The binder in this story covers a patch of the universal stress protein UspA from Lentilactobacillus that combines an exposed strand edge, the helices on either side of it and several nearby loops. Much of this surface is hydrophobic, with charged side chains around the rim.

The target sequence: MFDFNYSNVVVGVDGSKASDRAFKKAMIIAEHNQARLAVIAVINDRDVLGVNKGASIGFGAVNPTAVENLKVQIQSMVSNYVEIAKDRGLNAVGAIDYGDPREILTSTALSDYHADALVVGATGAGIVSRLTMGSTAAYVVTHSPVDVFVVRTDQKL

The starting binder, a minibinder of 66 residues: YIVPGNKWLTAEQALEVVQRIIAYDILNGIDPDRFYRAQQSRKDPGLWRVLALNDDLEPVDVDLDD

A model of the two together, with the target as the first chain:
Amino acid sequence: MFDFNYSNVVVGVDGSKASDRAFKKAMIIAEHNQARLAVIAVINDRDVLGVNKGASIGFGAVNPTAVENLKVQIQSMVSNYVEIAKDRGLNAVGAIDYGDPREILTSTALSDYHADALVVGATGAGIVSRLTMGSTAAYVVTHSPVDVFVVRTDQKL
Amino acid sequence: YIVPGNKWLTAEQALEVVQRIIAYDILNGIDPDRFYRAQQSRKDPGLWRVLALNDDLEPVDVDLDD
């Protein structure tokens, strides 16, 4: 028999409409289970550290203003989600991690928050089609050590 | 064909089922609030099953390619 006995729910967010809907479903799951909710954003270090570093100035150089602006924007997004969840009465925390979101969401984020459920949007910020799954969601479904909830967007592309 | 909730699947099969349910639901105008759960077997962690859920966290029947 299927049961819903989760203690710690992690939701991955990236600012896309699918991830916003994933956050809303994660609140429903956490509320029904009286679970803790961790809202995790992953800054892809290839987008911040590798590509900008190598493309702009050569080895070791980083555009610190662009990195700081992205970090501030992501921190604000996560803080807003946590505030919304707390206003709903949930035990919620937020965090930003750095790395490949596929690896982080299926390993570090889950172990750090003792998660037994992972919620992701079917597509991310680089949407290809609403009828397909993005690479992060597909990886999560095939590699997660815990139950996965996938949330679609109904927005036409 | 694959029937969600009735069969234990490999992880790759579970991904295929999730993708097919999402496409079916969008193309047939099924409730946009529906979302999908890939549940790992407690007895065999390499096996999975897929459910579609409503906002009350109740499984709903899914009809795929049959």

In the starting design, the binder's helix lies across target residues L131, M133 and T142. Its first strand, which includes F35 through Q40, pairs with the target strand carrying V148 and V150. The loop connecting the binder's helix to that strand passes the target's R21, K25 and R152.

Every structure and outcome here is a computed prediction, and none has been tested at the bench. Each mutant is built on the running best and compared with it, and edits always refer to binder residues.

## Mutant 1: R42Y

In our computational screen, R42Y is predicted to leave binding about the same. Position 42 sits in a loop after the binder's first strand, and neither arginine nor tyrosine holds a steady contact with the target here. Elsewhere, the binder's P32 loses touch with target D154, at no apparent cost. The starting design remains the running best.

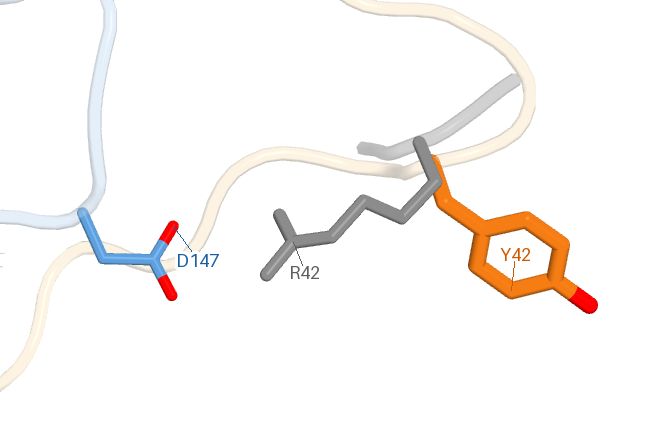
R42Y near target D147, with the old side chain in gray, the new one in orange and the target in blue. Throughout, dashed lines are the polar contacts of just the one model drawn; the text goes by what most predictions agree on, which may be fewer bonds.

## Mutant 2: A23R and R42Q

With A23R and R42Q together, predicted binding holds roughly steady. Position 23, on the binder's helix, only grazes target L131 as either alanine or arginine, and glutamine at 42 finds no lasting partner. The contact between binder P32 and target D154 drops out again. Both positions seem peripheral enough to tolerate these changes, and neither edit is kept.

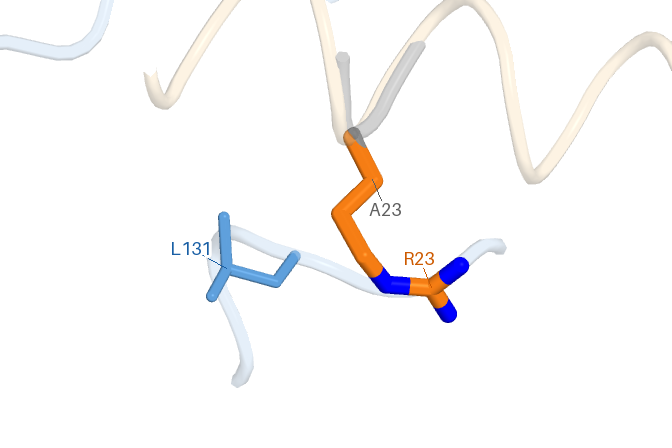
A23R beside target L131.

## Mutant 3: Y36W

On this prediction, Y36W would make binding weaker. The binder's Y36 pairs its backbone with target V150, while its side chain rests against target R152 and hydrogen bonds to it. Tryptophan keeps the backbone pairing but loses the hold on R152.

Nearby contacts go too: binder I26 with target R130, L27 with L131, and D31 with R152. A larger ring without the hydroxyl probably fits this corner poorly and unsettles its neighbors. Tyrosine stays.

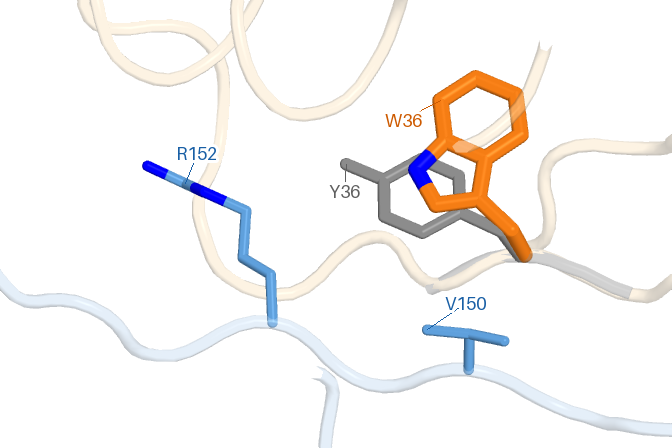
Y36W with target V150 and R152.

## Mutant 4: Q39W and Q40N

The modelled interaction with the target suffers badly in the Q39W and Q40N mutant. Both positions lie at the end of the binder's first strand, where Q39 leans on target D147 and Q40 makes a backbone hydrogen bond to it. The mutant cannot be placed reliably on the target, so there are no new contacts to interpret. A bulky tryptophan might disturb the strand pairing, but its effect cannot be separated from that of the shorter asparagine. Both edits are dropped.

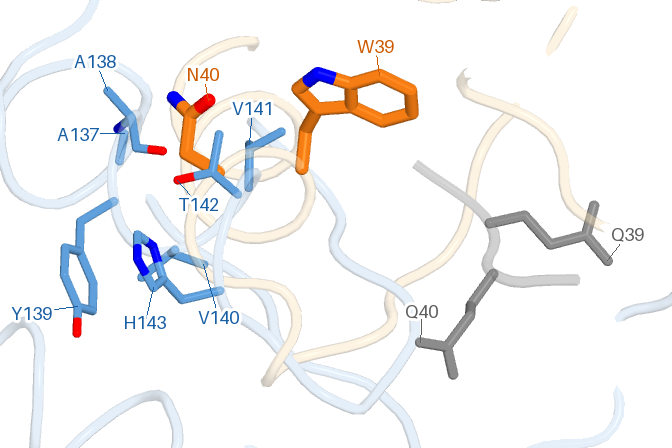
Q39W and Q40N, laid onto the earlier design's pose, with target residues A137 through H143.

## Mutant 5: Q40R

Q40R is predicted to leave binding essentially unchanged. Arginine preserves the backbone hydrogen bond to target D147 and reaches target P145, lying against it and hydrogen bonding to its backbone. Meanwhile, the binder's R37 gives up its hydrogen bond to target Y6 and its salt bridge with D147. The gains and losses may simply cancel, and the running best stays as it is.

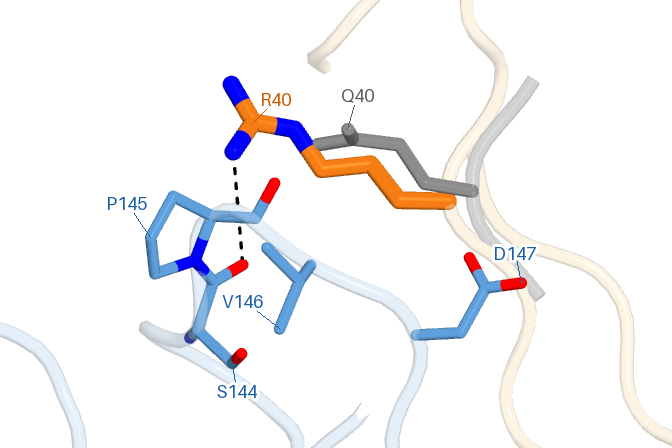
Q40R alongside target S144, P145, V146 and D147.

## Mutant 6: D33A and R42K

For the pairing of D33A with R42K, computed binding worsens. D33, in the binder's connecting loop, forms salt bridges with target R21 and K25. Alanine retains the backbone hydrogen bond to K25 but has no charge to offer either partner. Lysine at 42, like the arginine before it, has no stable contact.

The lost salt bridges are the likelier cause, since earlier replacements at 42 make little difference, although D33A is not tested alone. Neither edit carries forward.

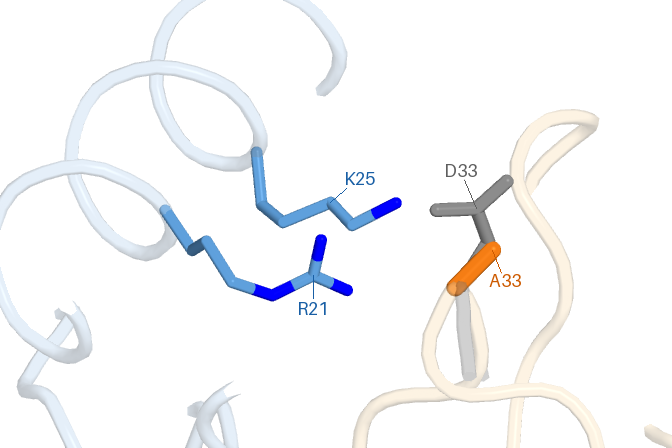
D33A facing target R21 and K25.

## Mutant 7: D31Q

By this calculation, D31Q would weaken binding. The binder's D31 makes a backbone hydrogen bond to target R152, whereas glutamine only brushes that residue. Binder P32 picks up contacts with target R21, R152 and T153, and binder D33 loses its salt bridge with K25.

This pattern suggests that the connecting loop has shifted. Short aspartate side chains often help hold a loop in shape, which could explain why changing one affects a backbone bond. D31 is retained.

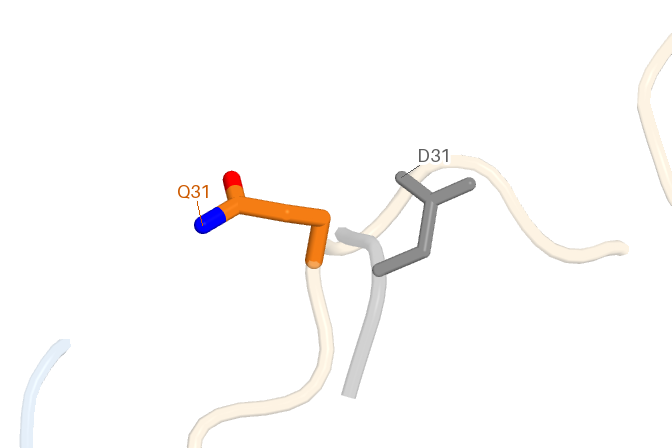
D31Q, with no target residue close enough to be drawn.

## Mutant 8: D25L

The predicted interaction suffers severely with D25L. The binder's D25 sits on the helix and makes only glancing contact with target R152, yet the leucine mutant has no trustworthy bound arrangement at all. So light a contact hardly accounts for the size of the effect. One possibility is that a negative charge near R152 matters even without a close pairing, and a hydrophobic leucine cannot supply it. The edit is discarded.

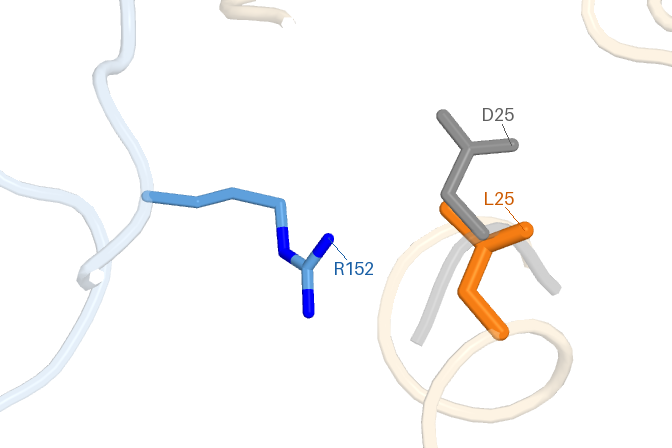
D25L near target R152.

## Mutant 9: V62S and D63A

In the screen, V62S and D63A together are predicted to strengthen binding. Both lie in the binder's C-terminal tail, and neither position has a steady target contact before or after, so the contacts do not explain the gain. The pair removes a hydrophobic side chain and a negative charge, which might help indirectly, but neither edit can take the credit alone.

This mutant becomes the running best. In its predicted structure, binder D25 forms a salt bridge with target R152.

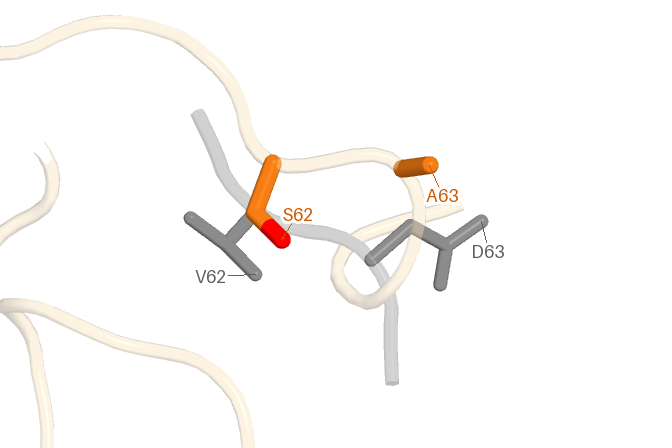
V62S and D63A, with no target residue near enough to be drawn.

## Mutant 10: A11R and D25E

When A11R is combined with D25E, predicted binding worsens. A11, near the start of the binder's helix, nestles against target T142. Arginine keeps that contact, adds one with H143 and hydrogen bonds to the target backbone at V141, T142 and S144. Glutamate at 25 preserves the salt bridge with R152.

Despite the added contacts, the mutant falls behind and is set aside. One clue is that binder D33 loses its salt bridge with target K25, as it does in mutants 6 and 7, though we cannot tell which edit is responsible.

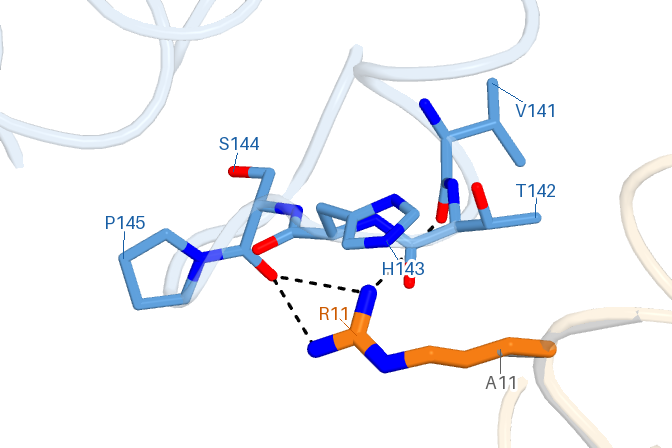
A11R with target residues V141 through P145.

## Mutant 11: V60Q

On this prediction, V60Q would make binding stronger. Position 60 is in the binder's tail, and neither valine nor glutamine settles against the target, so the contacts offer no explanation. A polar side chain may suit this stretch better than a hydrophobic one, but that is a guess. V60Q joins V62S and D63A in the running best.

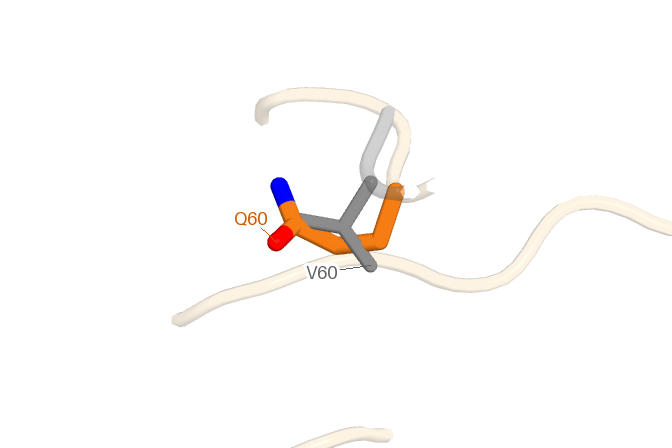
V60Q, with no target residue close enough to appear.

## Mutant 12: I26E and D61G

The computed interaction suffers in the mutant carrying I26E and D61G. On the binder's helix, I26 fits against target R130, L131 and R152. Glutamate only skims R152 and T153, while position 61 in the tail has no regular contact as either aspartate or glycine.

An acid might look like a natural partner for those arginines, but arginine also has a hydrocarbon stem, and together with L131 these stems plausibly favor isoleucine. D61G could contribute to the loss as well. Neither edit is kept.

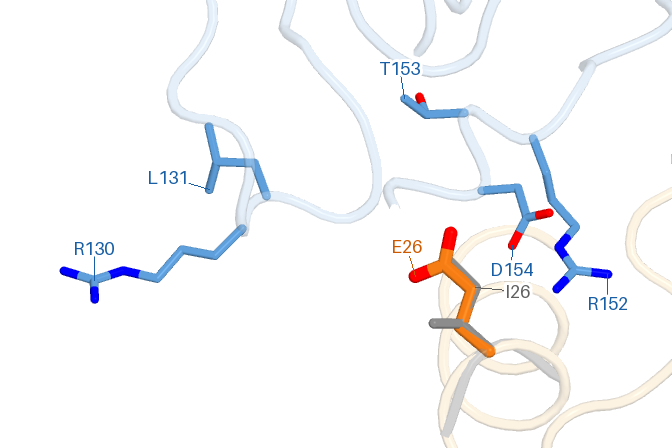
I26E with target R130, L131, R152, T153 and D154.

## Mutant 13: I26E and F35Y

Together, I26E and F35Y are predicted to weaken binding sharply. Glutamate at 26 rests against target R152 but again loses R130 and L131. On the binder's first strand, F35 sits among target K25, I29, F149 and V151, and tyrosine touches the same residues. The drop is larger than in mutant 12, which casts suspicion on the added hydroxyl, though this pair alone cannot settle the matter. The running best is unchanged.

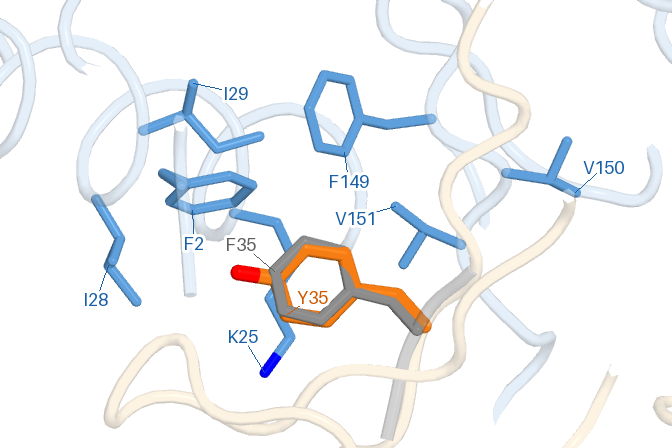
F35Y among target residues including K25, I29, F149 and V151.

## Mutant 14: D25Q and I30V

With D25Q and I30V, modelled binding worsens greatly. In the running best, both binder residues engage target R152, D25 through a salt bridge and the loop residue I30 through a backbone hydrogen bond. The mutant yields no dependable placement on the target. Glutamine is polar but uncharged, so the result echoes D25L and is consistent with a need for an acid at 25, although I30V may share the blame. Both edits are dropped.

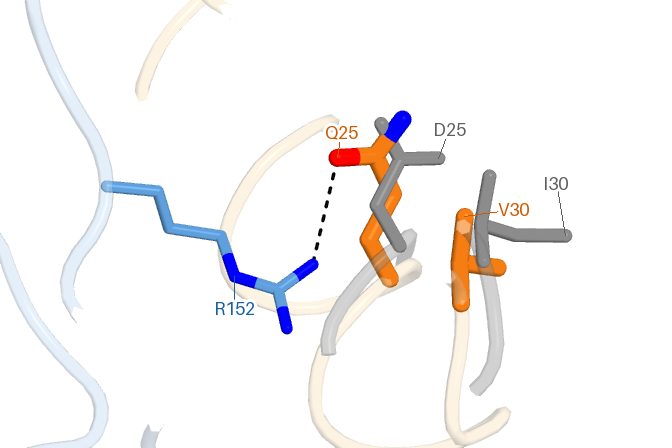
D25Q and I30V near target R152.

## Mutant 15: D31E and R49K

By this calculation, D31E with R49K would make binding much weaker. Glutamate at 31 loses the backbone hydrogen bond to target R152. On the binder's second strand, R49 forms a salt bridge with target D3 in the running best, and lysine does not sustain it.

The disturbance spreads. Binder D25 loses its salt bridge with R152 and I26 leaves R130 and L131, while I22 gains contact with target T132 and P32 with R21 and R152. The resemblance to D31Q suggests that the loop needs aspartate's short length, and that charge alone is not enough. R49K may add to the damage, and neither edit is kept.

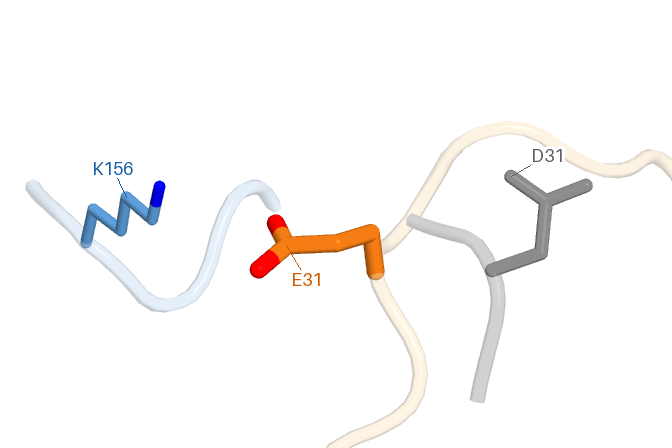
D31E with target K156.

## Mutant 16: Y36F

The predicted interaction suffers heavily with Y36F, which removes only a hydroxyl group. Phenylalanine keeps the backbone pairing with target V150 but neither hydrogen bonds to R152 nor lies against it. Binder D25 and I26 also lose R152, and F35 loses target I29, with only a contact between P32 and target D154 in return.

Taken with Y36W, this suggests that the tyrosine hydroxyl holds R152 where other binder residues can reach it. Y36 stays.

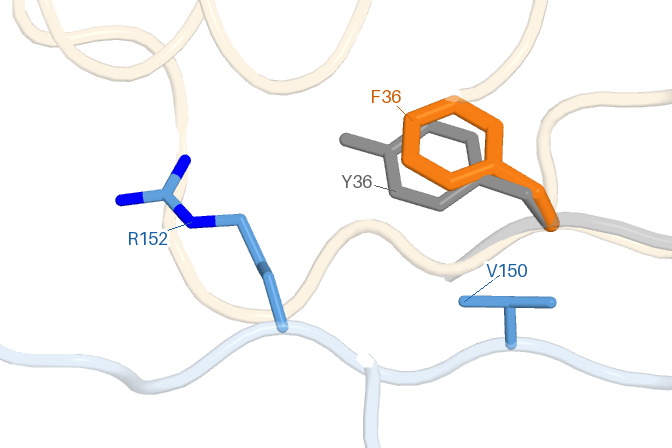
Y36F with target V150 and R152.

## Mutant 17: F35Y

In our screen, F35Y on its own is predicted to weaken binding greatly. Tyrosine still meets target K25, I29, F149 and V151, and the only contact lost is between binder L57 and target I28. That hardly explains so large a drop. A likely reason is the cost of burying a polar hydroxyl in a mostly hydrophobic pocket. This edit could by itself account for much of the loss in mutant 13, and it is not kept.

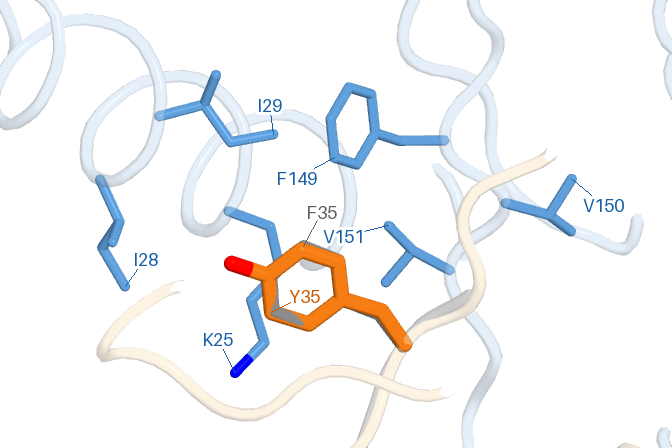
F35Y surrounded by target K25, I28, I29, F149, V150 and V151.

## Mutant 18: L57M and E58R

For L57M combined with E58R, computed binding worsens. L57, in a loop after the binder's second strand, tucks against target F4, I28, I29 and H32. Methionine keeps I29 and H32 and gains F149, but lets go of F4 and I28. E58 has no steady partner, and arginine there merely grazes target F2. Binder R37 also loses its hydrogen bond to the backbone of target D3.

Branched leucine may fill this patch better than flexible methionine, though the charge reversal at 58 could also matter. Both edits are left behind.

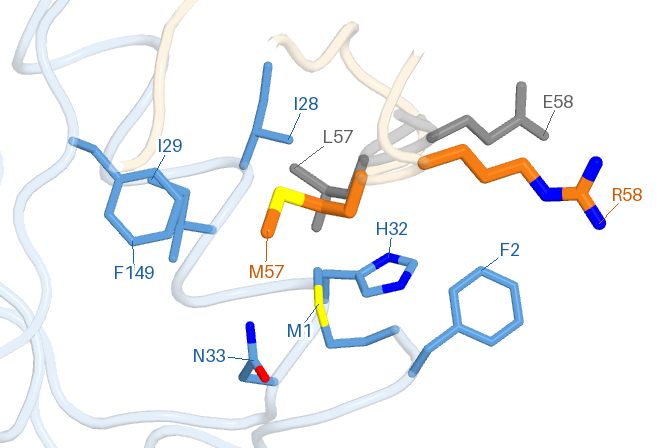
L57M and E58R with target residues including F2, I28, I29, H32 and F149.

## Mutant 19: A38L

On this prediction, A38L would make binding little different. The binder's A38 pairs its backbone with target V148. Leucine keeps that pairing and adds side-chain contact with V141 and V148, but binder V18 loses touch with target V150. There seems to be room for a larger side chain, with the new packing offset by the old packing that is lost. Alanine stays.

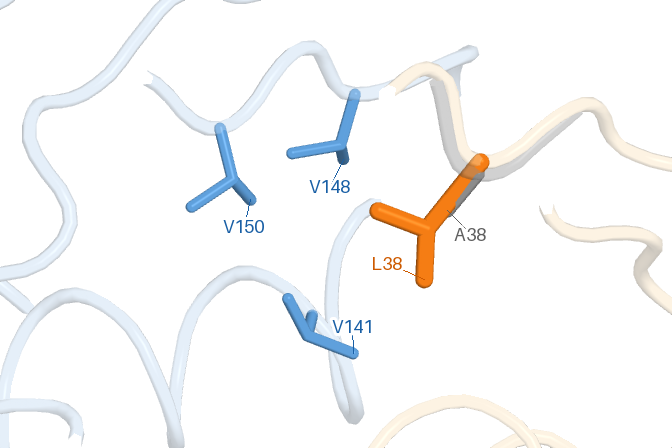
A38L with target V141, V148 and V150.

## The final design and what the target wants

The best design overall is mutant 11, which carries V60Q, V62S and D63A. It is predicted to bind far better than the starting design, and its interface is modelled with confidence.

The final sequence: YIVPGNKWLTAEQALEVVQRIIAYDILNGIDPDRFYRAQQSRKDPGLWRVLALNDDLEPQDSALDD

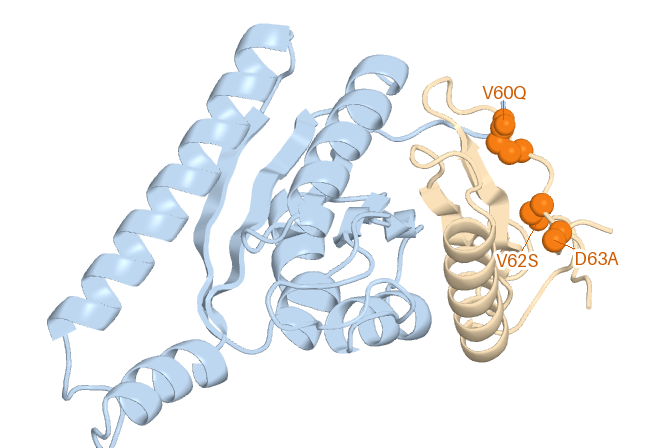
The whole final complex, with the target in pale blue, the binder in pale orange and the side chains that differ from the start as orange spheres.

All the retained edits are in the tail, and none makes steady contact with the target. The final model does show interactions absent from the start, including salt bridges from binder D25, R42 and R49 to target R152, D147 and D3, respectively. How the tail would bring these about is unclear.

The predictions favor a binder that pairs with the target's strand edge, as Y36 and A38 do with V150 and V148, and covers the hydrophobic surface on both sides. On one side, the helix presents L15, V18, I22, I26 and L27 to the region around target L131 and M133. On the other, F35, L53 and L57 meet the patch around target F4, I29 and F149. Position 35 does best without a hydroxyl, and paired edits argue more tentatively for keeping isoleucine at 26 and leucine at 57.

Target R152 appears to be the center of the polar interface. The predictions favor surrounding it with a tyrosine at binder position 36, an aspartate at 25 and a loop that keeps D31, while D33 pairs with target R21 and K25. They argue against removing those charges, lengthening the side chain at 31 or replacing Y36 with phenylalanine or tryptophan. Positions 23, 38, 40 and 42 tolerate some substitutions, but added contacts at 38 and 40 bring no clear gain. The predicted improvements come from leaving the interface residues in place and trading the tail's V60, V62 and D63 for small or polar, uncharged side chains.